# Substitutions in a nanobody designed against a Streptomyces acetyltransferase

The target is an acetyltransferase from Streptomyces.

Target sequence: MDLTRTDPEAADSVPADPLPADLVLTDLGPDDPRMAADVAPLIRALRPRLSADAFTAFAEEGHAQGLRFTVAYDTATGRALGAATHRVLATSRGRLLFVDDLVTAAGSRGRGIGARLMAELERRGRAEGCTRLELDSGTTNVEAHRFYHAHRLTVAAFHFGRELEPDPGEGRSGTDGGSGTDEGSGRDGDSGTDADSGRDRGPAGR

Starting nanobody, numbered sequentially rather than by an antibody scheme: QVQLVESGGGLVQVGGSLRLSCVVSGSIFSTSSVGWYRQAPGKRREMVADINYGDLTFYAGSVKGRFTISRDNAKKTSYLQMNNVKPEDTGVYYCRLNYYHDYWGQGTQVTVSS

Structure prediction before any mutation:
């Protein structure tokens, strides 16, 4: 009978955790000890097939190719709450900022971490002379799609990919850590897409 | 266009203090993390400390509690205050901006004498 007790949001007014103003963003290089400690767990939650050793190799190679790792830290606790991987690309469509990964820690959703990372990437894209910000998202990741639409991204293209067979002479396990384009994996390509779109441009997406 | 110049290195006694500076030319300082690295003879280069543009700091375990990194955005300068130095702190100290391009200084020598 008592639907009129409409004061439930009052319970929500407490600033339980530090607000976004208590976040700092920092770039980490592949030789920074925090890559393994803080970034690898976030990325591996998005890419569960990526081993710790494969992450390290990926980070080093990606950095040499221009990939950058930006991490959102909680200044009060020192915890990494989210990360973005991104790069500036010259393309025939112009210079663009491409977001390869955008991930937030599961316990930190709803704190504006993704929005803060996107805002910084937009600022950097403008500073680097980019005319577009682009990313891909898996077709089934409706929550990421809502987030991107709220940030005024629109669907611009379809991402096509296929698995490439490993060289038979190399042993099967050593070559499977790759692009993770398995539609057979169901939604995985997506979960990476929270900004997982980098593979559509890279040779790995071929 | 972007240049990093370290200064303040030199000879320092064990237990002493030294302050290194890294002056950066270019507007990217205010949006970049600044790292200090060192390389001892015959060893690999290692991170010593890092400070981002929001003043979050990180220290290698071997220097935590003895070294302090800071930055002055108005002067485009990072400082590394080295206290209670040890012989193993001897090496060439480099500053680095971590952005879309890696920018490194030329290095400044620190020698800890017994």
């Amino acid at each position: 009978m008592d639907l009129t007790r409409t004061d439930p949001e009052a319970a929500d007014s407490v600033p339980a955790d530090p607000l976004p103003a208590d976040l700092v963003l920092t770039d980490l290089g592949p030789d920074d000890p925090r890559m393994a400690a803080d970034v690898a767990p976030l990325i591996r939650a998005l890419r569960p097939r990526l081993s710790a050793d494969a992450f390290t190799a990926f980070a080093e190679e990606g950095h040499a190719q221009g990939l950058r790792f930006t991490v959102a830290y909680d200044t009060a606790t020192g915890r990494a709450l989210g990360a973005a991987t991104h790069r500036v690309l010259a393309t025939s469509r112009g210079r663009l900022l491409f977001v390869d990964d955008l991930v937030t820690a599961a316990g930190s959703r709803g704190r504006g971490i993704g929005a803060r990372l996107m805002a910084e990437l937009e600022r950097r894209g403008r500073a680097e002379g980019c005319t577009r910000l682009e990313l891909d998202s898996g077709t089934t990741n409706v929550e990421a799609h809502r987030f991107y639409h709220a940030h005024r991204l629109t669907v611009a293209a379809f991402h096509f990919g296929r698995e490439l067979e490993p060289d038979p002479g190399e042993g099967r396990s050593g070559t499977d850590g790759g692009s993770g384009t398995d539609e057979g994996s169901g939604r995985d390509g997506d979960s990476g897409t929270d900004a997982d779109s980098g593979r559509d441009r890279g040779p790995a997406g071929r | 266009q972007v240049q990093l110049v370290e200064s303040g290195g030199g000879l320092v006694q064990v237990g002493g203090s030294l302050r290194l500076s890294c002056v950066v030319s270019g507007s990217i300082f205010s949006t970049s993390s600044v790292g200090w690295y060192r390389q001892a003879p015959g060893k690999r280069r290692e991170m010593v400390a890092d400070i981002n543009y929001g003043d979050l700091t990180f220290y290698a375990g071997s220097v935590k509690g003895r070294f302090t990194i800071s930055r002055d955005n108005a002067k485009k300068t990072s400082y590394l205050q080295m206290n209670n130095v040890k012989p193993e702190d001897t090496g060439v100290y480099y500053c680095r901006l971590n952005y879309y391009h890696d920018y490194w200084g030329q290095g400044t020598q620190v020698t800890v004498s017994s």

All structures and outcomes here are computed predictions, and no affinity has been measured.

## Trial 1: S33D

Binder S33, in CDR1, hydrogen-bonds to T26 on a target strand. Replacing it with aspartate is predicted to weaken binding, and the starting design remains the running best. The variant cannot be placed reliably on the target. One possible cause is the negative charge introduced near target D27.

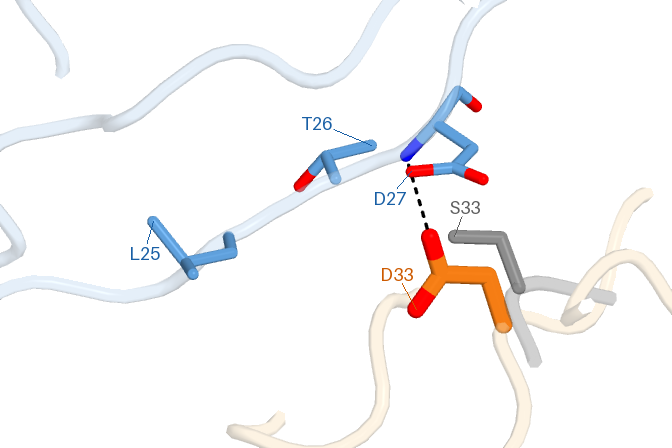
S33D beside target L25, T26 and D27, with the old side chain gray, the new one orange and target residues blue. Dashes in these pictures mark polar contacts in a single prediction; the text goes by what most predictions agree on, which may be fewer bonds.

## Trial 2: Y53E/L56I/Y99I

In the binder's CDR2, Y53 grazes target L25 and E120, while L56 rests against target V24 and Y73. CDR3 residue Y99 lies against target R124 and hydrogen-bonds through its backbone to target R68.

The modelled interface deteriorates, and the set is dropped. No dependable binding mode emerges. A glutamate near target E120 may be repelled, but the three effects cannot be separated.

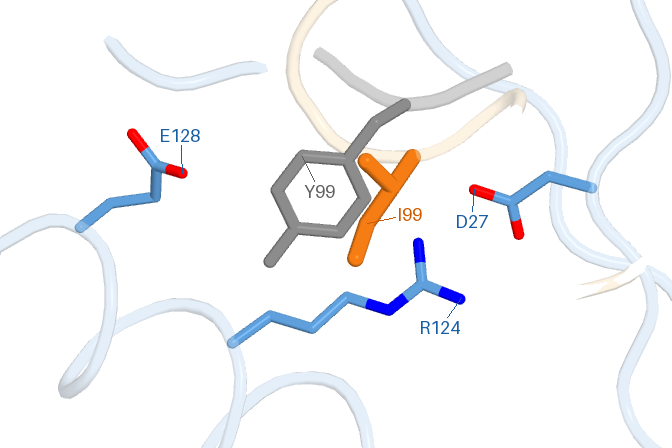
Y99I with target D27, R124 and E128.

## Trial 3: Y100G

Binder Y100, in CDR3, contacts target R68, H86, R87, V88, R124 and E128. It hydrogen-bonds to H86 and, through its backbone, to R68.

Predicted affinity rises sharply with glycine, and this variant becomes the running best. G100 keeps the backbone bond to target R68 and adds one to target D27. In CDR2, binder N52 and Y53 replace L56 against target V24, and Y53 bonds to the target's L25 backbone. Despite its many contacts, the tyrosine may have prevented the loops from seating well.

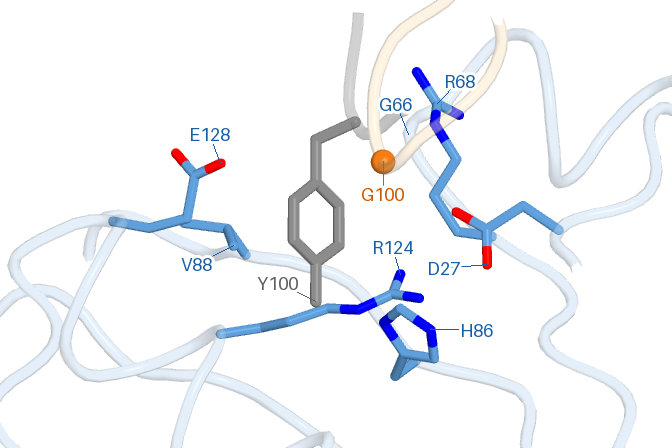
Y100G among target D27, G66, R68, H86, V88, R124 and E128.

## Trial 4: R96F/Y99E

In the running best, CDR3 residue R96 forms a salt bridge with D31 in a target loop. Binder Y99 now hydrogen-bonds to E120 and R123 on a target helix and lies against its R124.

The pair is predicted to be severely damaging and is not kept. The variant's position on the target is uncertain. Phenylalanine cannot form the salt bridge, and glutamate may repel target E120, so either could be responsible.

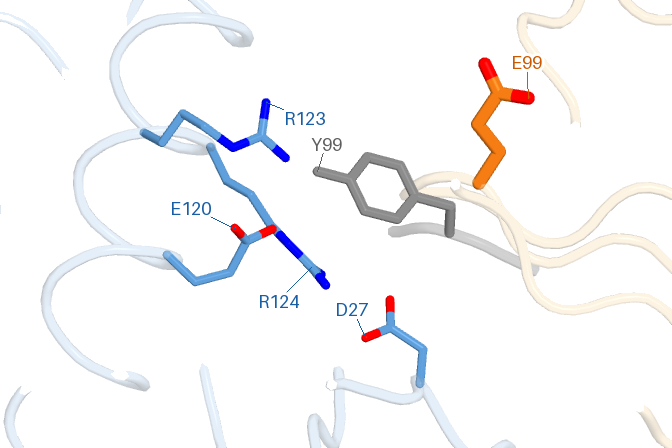
Y99E, laid onto the earlier design's pose, with target D27, E120, R123 and R124.

## Trial 5: N52D/Y99N

Binder N52 touches target V24 and T26 and hydrogen-bonds to the latter, while binder Y99 engages target E120, R123 and R124.

Predicted binding is greatly reduced, leaving the running best as it was. Here too, no credible complex is obtained. Aspartate may be costly to bury against the target strand, and asparagine may be too short to reach the helix, though neither is tested alone.

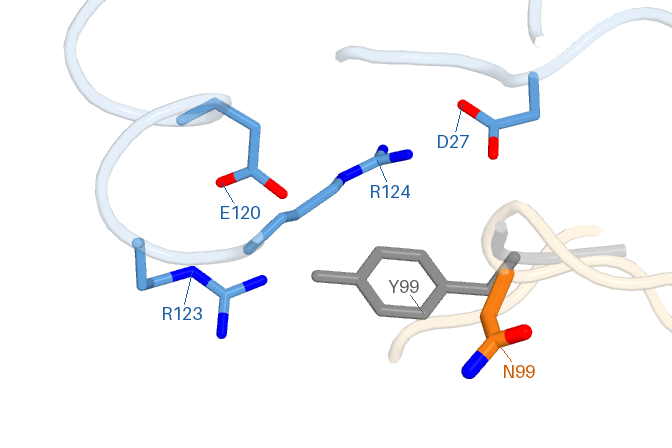
Y99N, laid onto the earlier design's pose, near target D27, E120, R123 and R124.

## Trial 6: R96K/N98Y

Binder R96 pairs with target D31. Nearby in CDR3, N98 sits against target D27 and hydrogen-bonds to its backbone.

These substitutions are predicted to weaken binding substantially and are discarded. K96 retains the salt bridge, and Y98 contacts target D27, L28, G29 and H63, hydrogen-bonding to H63. However, the bond to the D27 backbone is lost, binder D102 loses its bond to target H63, and binder M47 leaves target D32. The large ring may displace its neighbors, or lysine may be an incomplete substitute for arginine.

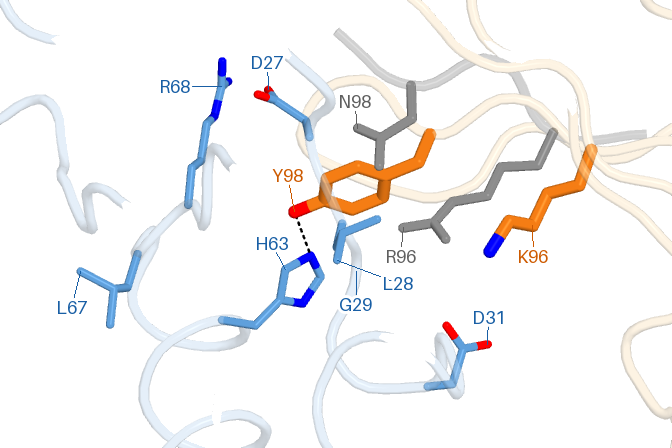
N98Y and R96K with target D27, L28, G29, D31, H63, L67 and R68.

## Trial 7: N52M/Y99Q

Binder N52 contacts target V24 and hydrogen-bonds to target T26. Binder Y99 spans target E120, R123 and R124.

The modelled interface improves, and both substitutions enter the running best. In a shifted pose, M52 lies against target V24, T26 and Y73, and the Q99 backbone bonds to target R123. Binder R96 gains a bond to the target's D27 backbone, and binder M47 a backbone-to-backbone bond with target D31. Bonds from binder Y53, G100 and D102 to target L25, D27 and H63, respectively, are lost. Methionine plausibly suits this largely nonpolar patch, but its contribution cannot be separated from that of glutamine.

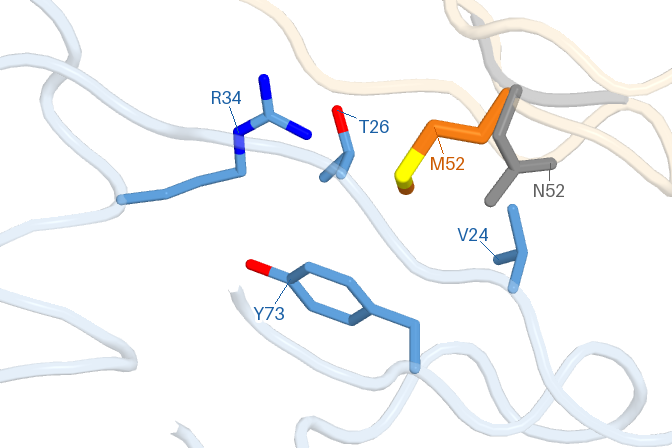
N52M, with the old binder laid onto the new pose, beside target V24, T26, R34 and Y73.

## Trial 8: Y53L

Binder Y53 rests on target V24. Leucine is predicted to be tolerated, with no clear gain, so the running best keeps tyrosine. L53 makes the same contact, suggesting that nonpolar surface is sufficient here in this pose.

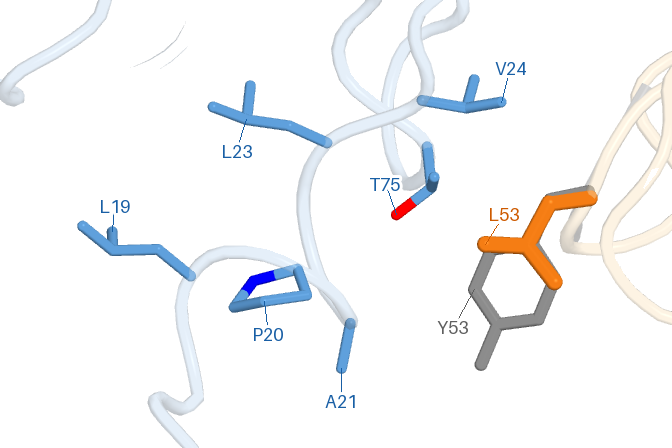
Y53L with target L19, P20, A21, L23, V24 and T75.

## Trial 9: T57P

Binder T57, in CDR2, has no persistent contact with the target. Predicted affinity falls with proline, and threonine stays. P57 also makes no lasting contact, so contacts do not explain the result. Proline may distort the backbone between binder L56 and F58, both interface residues.

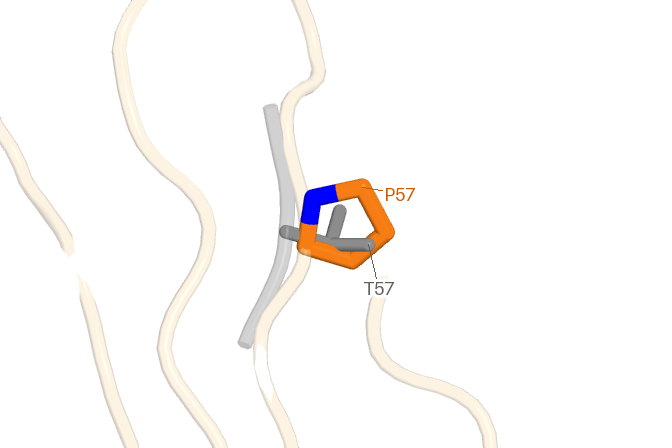
T57P, with no target residue close enough to be drawn.

## Trial 10: N98A

Binder N98 lies against target D27 and hydrogen-bonds to its backbone. Shortening it to alanine is predicted to be damaging, and the running best stands. A98 only brushes D27, although binder D102 regains its bond to target H63. That recovery apparently does not repay the lost asparagine contacts.

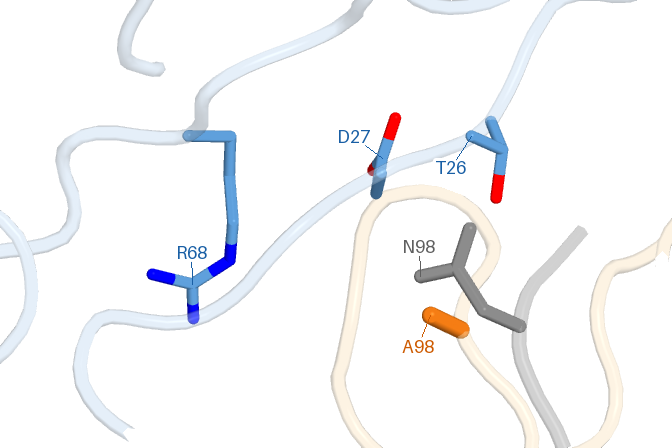
N98A beside target T26, D27 and R68.

## Trial 11: S27F

Binder S27, in CDR1, makes no consistent target contact. Predicted binding is essentially unchanged with phenylalanine, which is not adopted. The pose shifts, but F27 finds no stable partner, so the ring probably adds little to the interface.

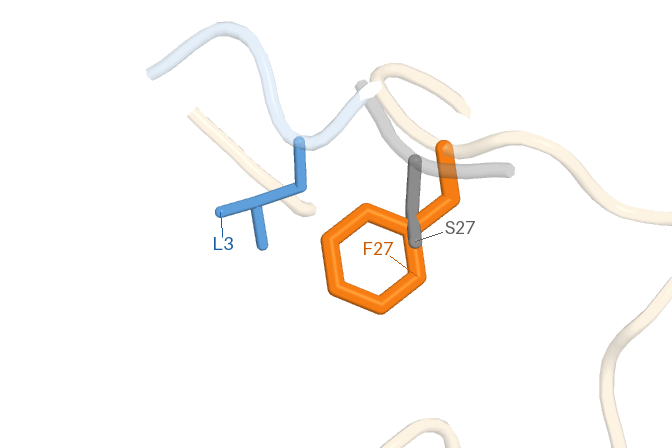
S27F, with the old binder laid onto the new pose, near target L3.

## Trial 12: G54K/D55N/N98A

Neither G54 nor D55 in the binder's CDR2 holds a steady contact with the target. Binder N98 touches target D27 and bonds to its backbone.

The combination is predicted to be advantageous and becomes the running best. The pose shifts, and K54 forms a salt bridge with target D22, bonds to the target's L23 backbone and lies against target V24 and T75. N55 stays uninvolved, and A98 hardly reaches target D27. Binder Q99, G100 and D102 gain hydrogen bonds to target R123, D27 and H63, respectively, while binder M47 loses its backbone bond to target D31.

Because N98A alone is predicted to weaken binding, the gain probably involves the CDR2 pair. Lysine has the visible contacts, but removing the charge of D55 may also help near this acidic target loop.

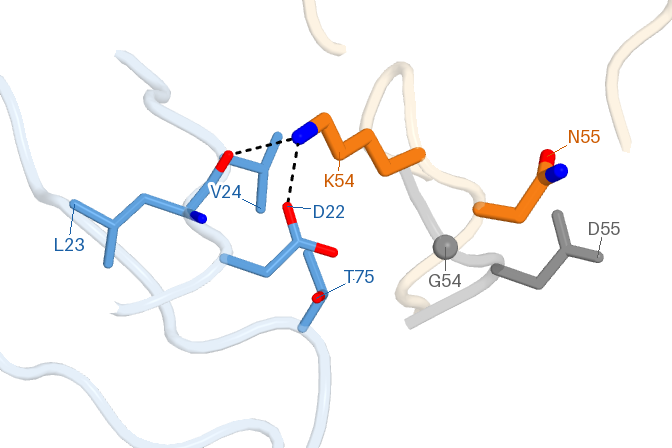
G54K and D55N with target D22, L23, V24 and T75.

## Trial 13: S33G/D50E

Binder S33 hydrogen-bonds to target T26, and CDR2 residue D50 lies against target R34 in a salt bridge.

Predicted affinity holds about level, and the running best is retained. G33 loses the contact, while the longer E50 keeps the salt bridge and bonds to T26 itself, but approaches the like-charged target D32. Binder R44 gains a salt bridge with target D31, and binder L56 touches target V24. The gains and costs appear to cancel.

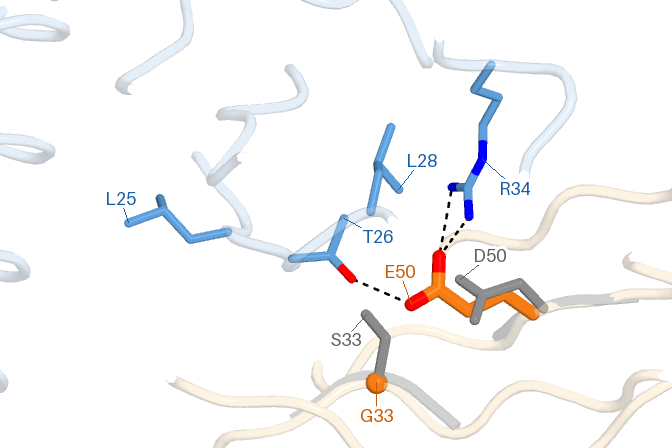
D50E and S33G with target L25, T26, L28 and R34.

## Trial 14: G100Y

The backbone of binder G100 hydrogen-bonds to target D27 and R68. With the original tyrosine restored, the modelled interface deteriorates, so glycine remains. Y100 keeps the R68 bond and touches target R124, but loses the D27 bond. Binder R96 and Q99 also lose their bonds to target D27 and R123. As in trial 3, bulk here seems to hinder the seating of CDR3.

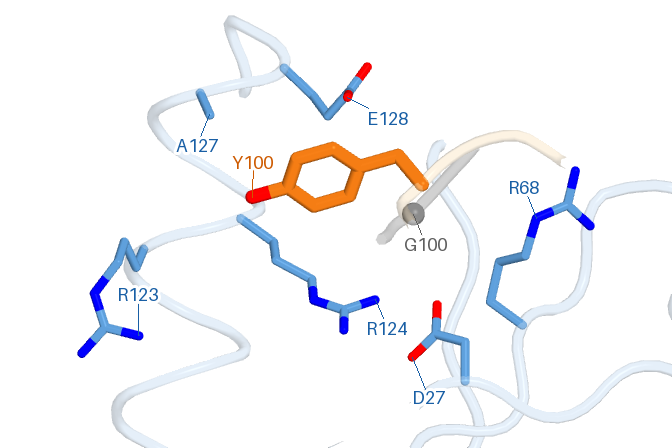
G100Y among target D27, R68, R123, R124, A127 and E128.

## Trial 15: L56R/R96Y/D102Y

Binder L56 sits against target Y73 and G78. In CDR3, R96 bonds to the target's D27 backbone and D102 to target H63.

Predicted affinity falls steeply, and none of the three is carried forward. The binding mode is unresolved. Replacing a nonpolar contact with a charge and two hydrogen-bonding residues with bulky rings offers several possible causes.

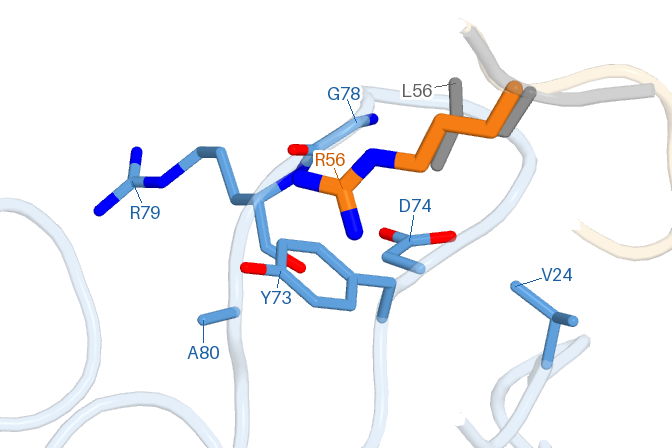
L56R, laid onto the earlier design's pose, with target V24, Y73, D74, G78, R79 and A80.

## Trial 16: F58L/R96S/G100Q

Binder F58, in CDR2, covers target P33 and R34. Binder R96 bonds to the target's D27 backbone, and the binder's G100 backbone to target D27 and R68.

This set is predicted to be highly damaging and is rejected. No trustworthy pose is found. Leucine offers less surface, serine has less reach, and glutamine may crowd position 100, but their individual costs are unknown.

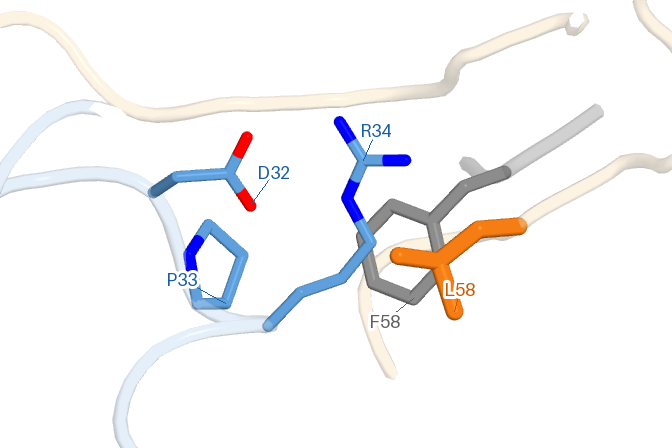
F58L beside target D32, P33 and R34.

## Final design

The overall best design comes from trial 12 and carries N52M/G54K/D55N/N98A/Y99Q/Y100G. Its interface is modelled with confidence, and its predicted binding is greatly improved over the start.

Final sequence: QVQLVESGGGLVQVGGSLRLSCVVSGSIFSTSSVGWYRQAPGKRREMVADIMYKNLTFYAGSVKGRFTISRDNAKKTSYLQMNNVKPEDTGVYYCRLAQGHDYWGQGTQVTVSS

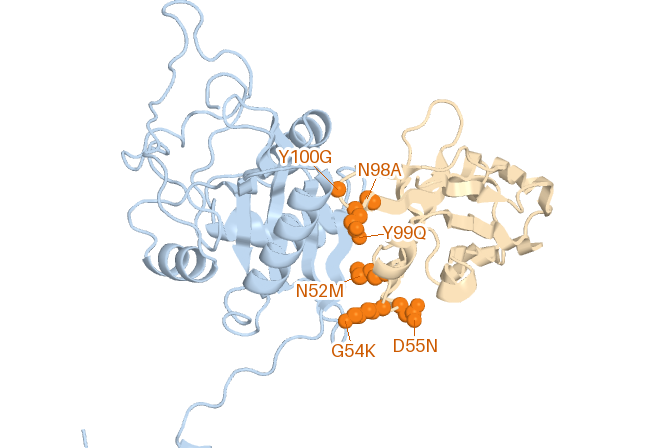
The whole final complex, with the target pale blue, the binder pale orange and side chains that differ from the start as orange spheres.

## What the predictions favor against this target

Along target residues D22 to T26 and the neighboring Y73, the predictions favor nonpolar CDR2 surface from M52, L56 and either tyrosine or leucine at 53. Binder K54 supplies a positive charge for target D22. At target P33 and R34, the favored design has aromatic F58 and an acidic residue at 50. Framework Y37 and M47 contact target D31 to P33, while framework R44 and R45 pair with target E60 and D31.

In CDR3, the clearest predicted preference is glycine at 100, whose backbone bonds to target D27 and R68. Polar binder residues surround it: R96 engages the target's D27 backbone, and Q99, H101 and D102 engage target R123, E128 and H63. Binder R96 is worth preserving, since every variant replacing it suffers a large predicted loss, although all carry other substitutions too.

The predictions disfavor tyrosine at binder position 100, aspartate at 33, proline at 57 and, by itself, alanine at 98. Acidic residues at binder positions 52, 53 and 99 are also suspect, but appear only in combinations.